Tuning a minibinder against an algal thioredoxin domain protein

The target is a thioredoxin domain-containing protein from Sphaeropleales: MSAPLRCAHVTVPYTELEAGIEKLDRLPPPRYVVFTADPDPATGLPWCPDCVRALPAVRRTMEAQGAALLEVGVGQRADWKGNAAHPCRTDPRFNVGGVPTLVHWKGGEEAGEKLGAELENAASPEEAVAVVAKFILDTSGK

The starting design is a 65-residue minibinder: NLENYSPEFQREYAAFQRAVRPVMRRRYQRKRRRQGRNGVDEAELRRIVDEELEKLFPIFARINQ

The site lies on target helices, where the nonpolar A64, V129, A130, V131, A133 and L137 sit among charged and polar residues. From the binder's first helix, F16, A19, V23 and M24 rest against the target between E126 and K134, while R26, R27 and R30 form salt bridges to the target's acidic E118, E127 and D138. From the second helix, E52 pairs with target K134, L56 and I59 cover target A133 and L137, and R62 and I63 reach the target stretch from R60 to Q65.

All structures here are models, and every effect on binding is an estimate that no experiment has checked. Each mutant is built on and compared with the baseline, the best design so far. Mutations always refer to the binder.

1. Q17A+K31E changes two first-helix residues, neither in lasting contact with the target. The pair is predicted to improve binding and is carried into the baseline. The new side chains make no steady contact either, but binder F16 now meets target A133, and a backbone hydrogen bond links binder I59 with target Q65. The benefit may be indirect, and it cannot be assigned to either mutation alone.

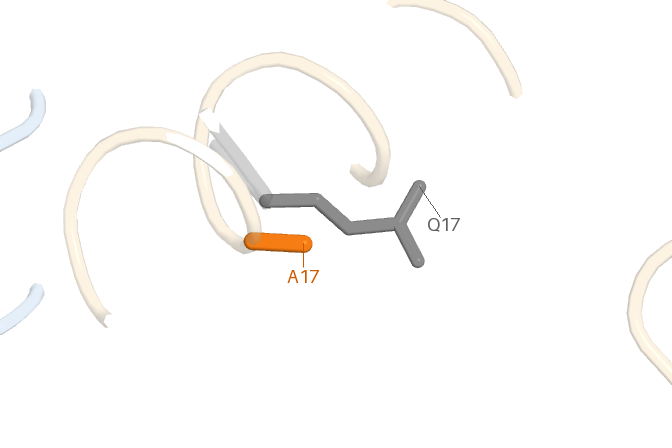
Q17A has no target residue near enough to draw; close-ups show the old side chain in gray, the new one in orange and target residues in blue. Dashes in these pictures mark polar contacts in a single prediction; the text goes by what most predictions agree on, which may be fewer bonds.

2. R62Q replaces a second-helix arginine that lies against target A64 and hydrogen-bonds to target Q65. Predicted binding is about the same, so the baseline stays. Glutamine keeps the A64 contact, although the hydrogen bonds from binder positions 59 and 62 to target Q65 disappear. Neither those bonds nor the positive charge appears essential.

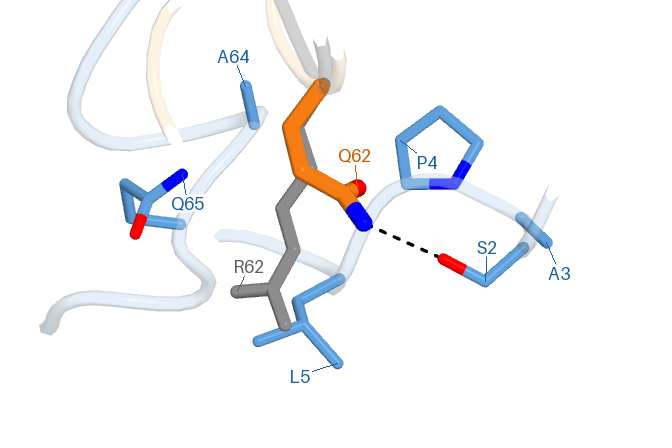
R62Q is shown with target A64, Q65 and residues S2 to L5.

3. R30L+I59N alters an arginine that only grazes target E118 in the baseline, and an isoleucine nestled against target Q65, A133 and L137. This mutant is a far poorer predicted binder and is set aside. It cannot be placed reliably on the target. Putting a polar amide on a largely nonpolar patch is a plausible cause, though losing the positive charge near target E118 may contribute.

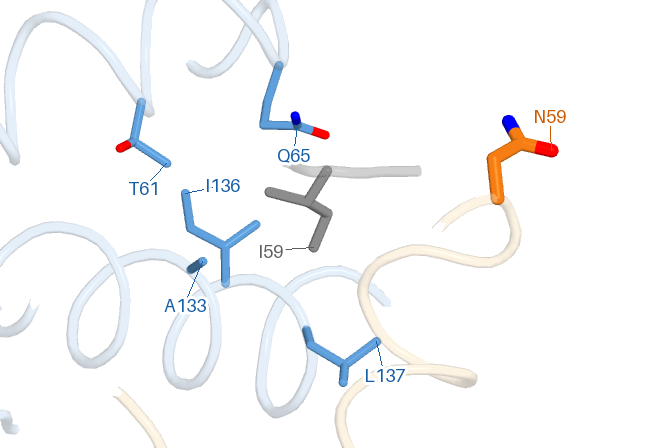
I59N is overlaid on the baseline pose beside target T61, Q65, A133, I136 and L137.

4. A19I+R27K enlarges an alanine lying against target E126 and E127, and replaces the arginine that forms salt bridges with target E118 and D138. The combination is expected to hurt binding badly and is dropped. The modeled binder shifts: its I19 now sits on target Q65, A133 and L137, its K27 pairs with target E126, and its R26 loses the bridge to target E127. Isoleucine may not fit alanine's space, or lysine may be unable to hold both acids as arginine does.

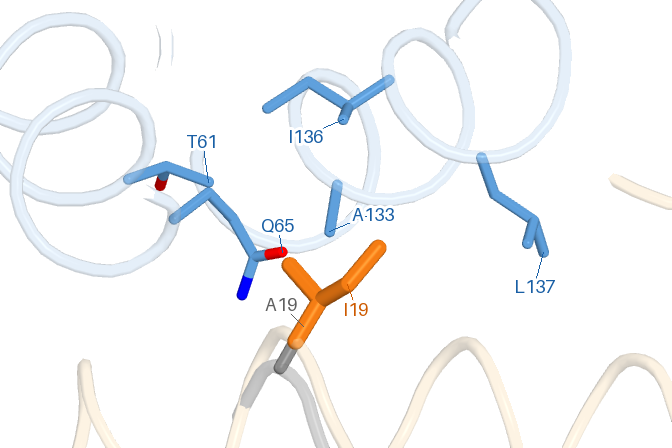
A19I is shown near target Q65, A133 and L137, with the baseline binder overlaid on the mutant's pose.

5. R26N exchanges the first-helix arginine paired with target E127 for a short, neutral amide. The mutant is predicted to bind more weakly, so arginine stays. Asparagine finds no steady partner, and binder F16 also loses its contact with target A133. The missing salt bridge is the likeliest explanation, since asparagine has neither the charge nor the reach to replace it.

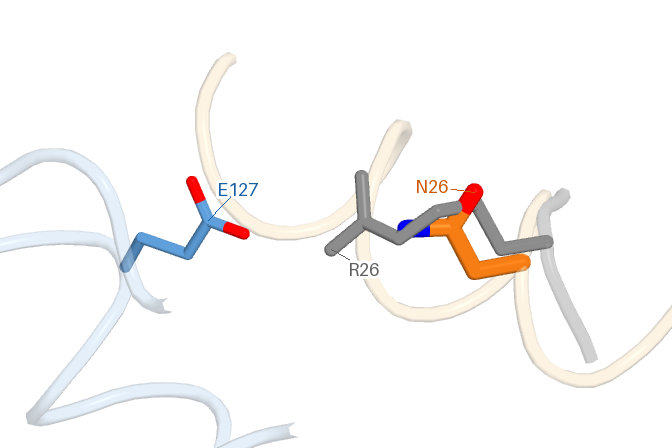
R26N appears beside target E127.

6. A19R+R26E puts a long, positive side chain where alanine meets target E126 and E127, and reverses the charge of the arginine that bridges to E127. A large loss of binding is predicted, and the baseline is unchanged. No dependable bound arrangement emerges. Glutamate at binder position 26 would probably repel target E127, and arginine at 19 may be too bulky to profit from the nearby acids.

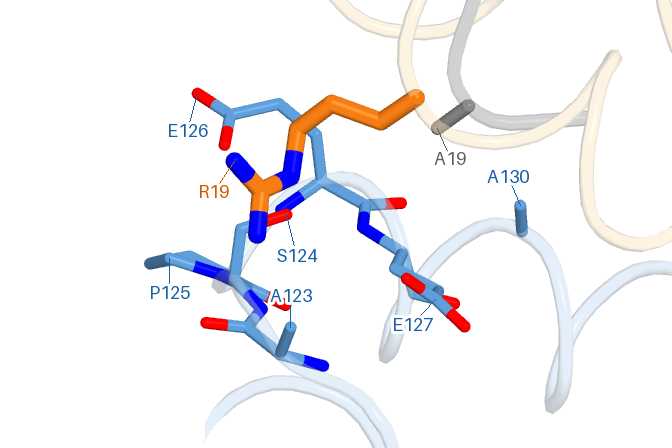
A19R is overlaid on the baseline pose near target residues A123 to E127 and A130.

7. V20I adds one carbon to a first-helix valine that just brushes target A130. Predicted binding is essentially unchanged, and valine is retained. Isoleucine makes fuller contact with target A130 and reaches target K134. There seems to be room for it, but more contact does not automatically make a better design.

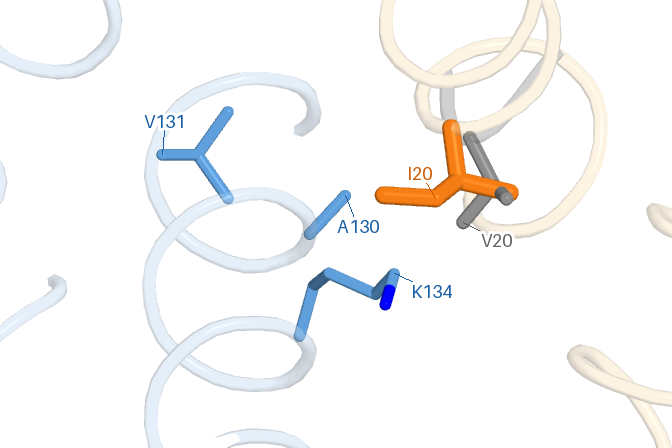
V20I is shown with target A130, V131 and K134.

8. A15V+I63L changes an alanine at the edge of target E126 and an isoleucine resting on target R60, T61 and A64. This mutant is predicted to bind more tightly and becomes the baseline. Both new residues keep their predecessors' partners, while binder R62 settles against target Q65 and binder F16 leaves target A130. Leucine's different branching may fit the surface better, but the contacts do not show which mutation matters.

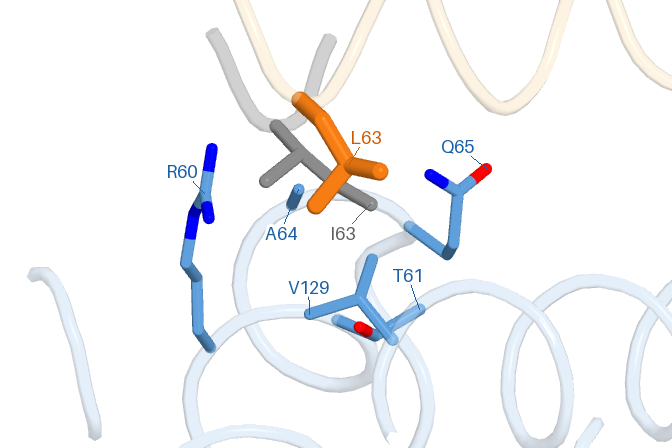
I63L is shown among target R60, T61, A64, Q65 and V129.

9. K55G+I59S trims two second-helix residues: a lysine lying on target L137, and the isoleucine that now touches target Q65, A133, I136 and L137. The mutations are predicted to impair binding severely and are discarded. The binder's position becomes uncertain. Both remove nonpolar surface from around target L137, and glycine may also loosen the helix. As in mutant 3, a polar residue at binder position 59 is suspect but is not tested alone.

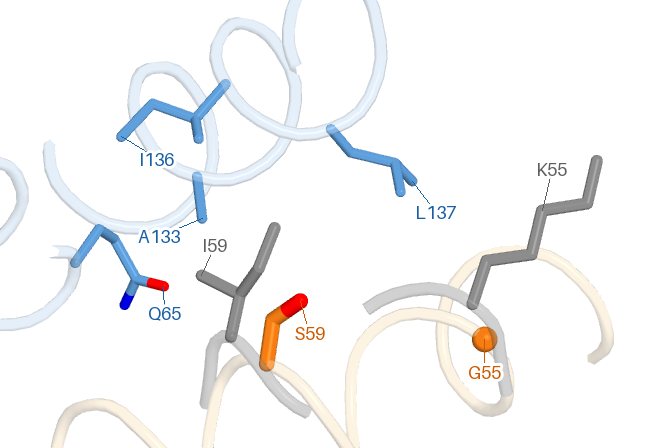
K55G+I59S is overlaid on the baseline pose with target Q65, A133, I136 and L137.

10. R27S shortens the arginine that lies along target E118 and K134 and forms salt bridges with target E118 and D138. Binding is predicted to be much weaker, so the baseline keeps R27. Serine merely skims target K134, both bridges vanish, and binder E52 loses its own bridge to K134. Arginine seems to organize this whole charged cluster, which apparently outweighs the cost of sitting near the target's positive lysine.

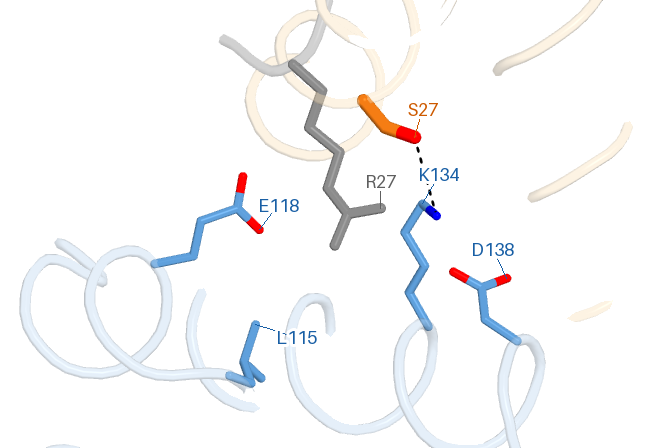
R27S is shown with target L115, E118, K134 and D138.

11. R62F puts an aromatic ring in place of the arginine that contacts target A64 and Q65 and hydrogen-bonds to the latter. The result is a much poorer predicted binder, which is not kept. Its placement is too uncertain to yield contacts. Since neutral glutamine is tolerated in mutant 2, charge loss alone is an unlikely cause; the position may instead need a flexible, polar side chain.

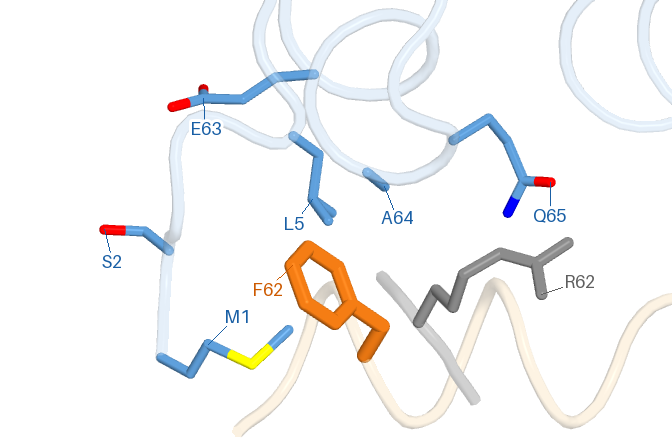
R62F appears with target M1, S2, L5, E63, A64 and Q65.

12. V20W+R62K greatly enlarges the valine that lightly touches target A130, and substitutes lysine for the arginine at target A64 and Q65. Together they are expected to hurt binding substantially, and neither is adopted. Tryptophan lies against target A130 and K134, while binder M24 and R27 stop packing against K134. The new lysine makes only faint contact and no hydrogen bond to target Q65. The ring may crowd its neighbors where the smaller isoleucine does not, though the lysine could share the blame.

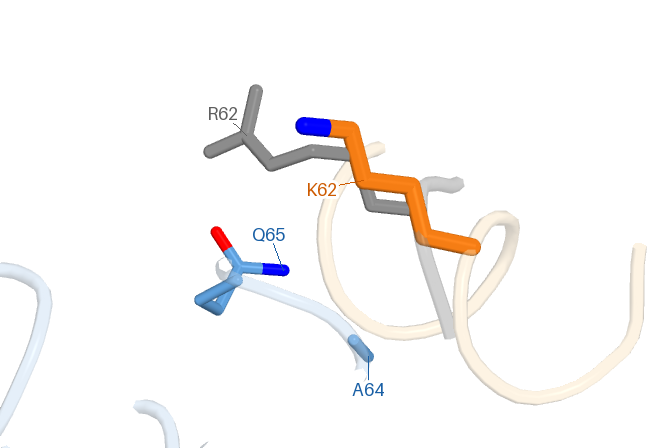
R62K is shown beside target A64 and Q65.

13. A61V changes a second-helix alanine that has no lasting contact with the target. The mutation is expected to help binding and joins the baseline. Valine has no steady partner on the target either, so the contacts leave this gain unexplained.

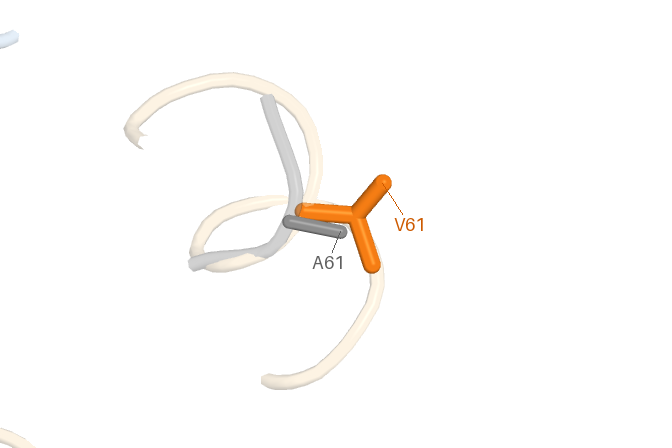
A61V is shown with no target residue close enough to draw.

14. E52A+L63D removes the glutamate paired with target K134 and puts an acid in place of the leucine on target R60, T61 and A64. The mutant is predicted to bind far more weakly, leaving the baseline as it is. No convincing complex forms in the model. Alanine cannot keep the salt bridge, and aspartate probably substitutes poorly for leucine's nonpolar bulk, even with target R60 nearby. Either loss could dominate.

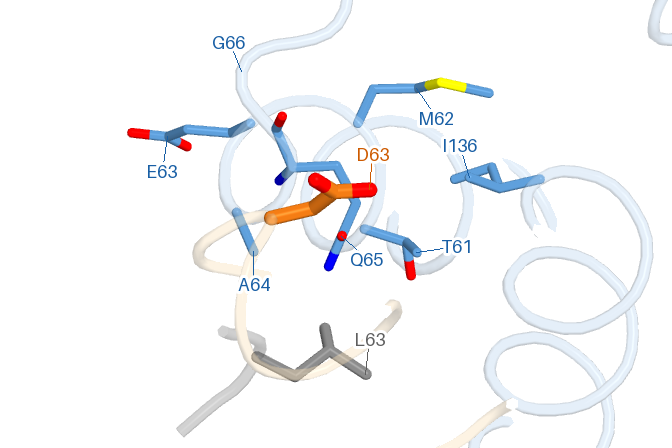
L63D is overlaid on the baseline pose near target residues T61 to G66 and I136.

15. P22A+V61A replaces a first-helix proline that grazes target E127 and returns position 61, which has no steady target contact, to alanine. Predicted binding holds about level, so P22 and V61 remain in the baseline. The new A22 also only grazes target E127, while binder A19 gains contact with E127 and binder V20 with target A130. Removing a proline from the helix might offset the loss of valine, but P22A is not tested alone.

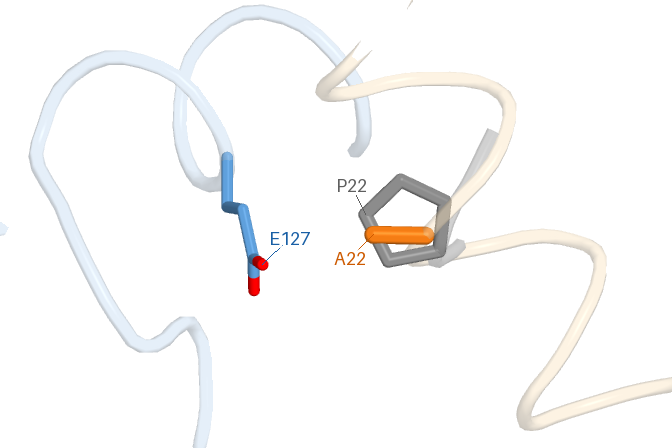
P22A appears beside target E127.

16. V15E+A19Q makes two small nonpolar residues, both resting on target E126, longer and polar. The pair is predicted to impair binding sharply and is not carried forward. The model gives no trustworthy position for the binder. The new glutamate may repel target E126, and glutamine may be too large for binder position 19, in keeping with mutants 4 and 6.

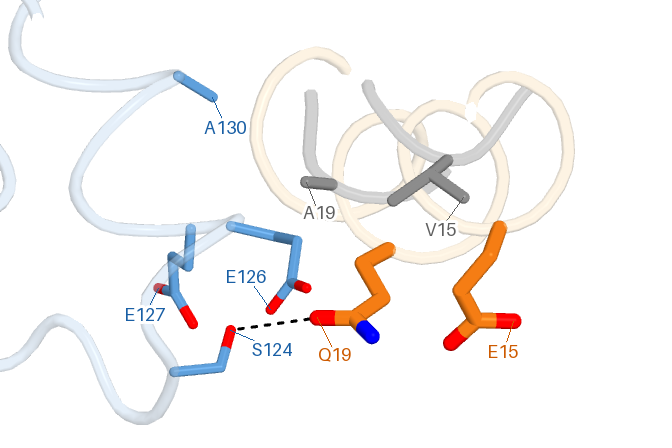
V15E+A19Q is overlaid on the baseline pose with target S124, E126, E127 and A130.

The best design is mutant 13, which carries A15V+Q17A+K31E+A61V+I63L and is a far better predicted binder than the start: NLENYSPEFQREYAVFARAVRPVMRRRYQRERRRQGRNGVDEAELRRIVDEELEKLFPIFVRLNQ

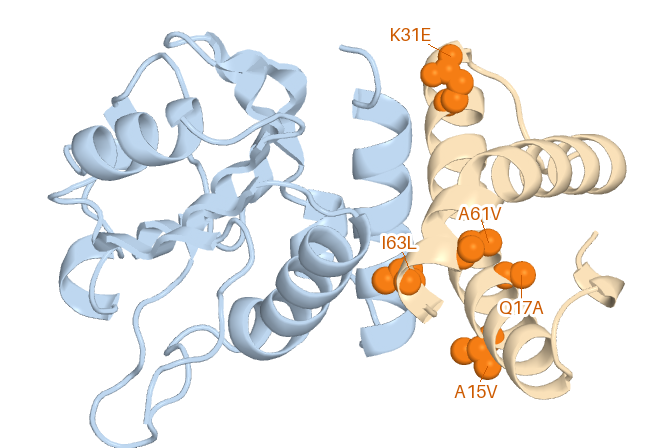
The final complex shows the target in pale blue and the binder in pale orange, with side chains that differ from the start as orange spheres.

For this target, the predictions favor a nonpolar center bordered by matched charges. The clearest evidence supports arginine at binder position 27, bridging target E118 and D138, followed by arginine at 26, facing target E127. Short, neutral replacements weaken predicted binding at both. Binder R30 and E52 add bridges to target E118 and K134, respectively, though neither is tested alone.

In the modeled center, binder F16, L56 and I59 cover target V129, A133, I136 and L137, with binder V23, M24 and K55 packing alongside. Binder L63 extends the contact to target R60, T61 and A64. The predictions favor aliphatic side chains at binder positions 59 and 63, alanine at 19, a small nonpolar residue at 15, valine or isoleucine at 20, and arginine or glutamine at 62.

They disfavor phenylalanine at 62 and, on the less certain evidence of paired mutations, polar residues at 59 or 63, larger residues at 19, acids at 15 or 26, glycine at 55, and tryptophan at 20 combined with lysine at 62. They also favor A17 with E31, and V61, which suggests that binder positions without steady target contact deserve attention too.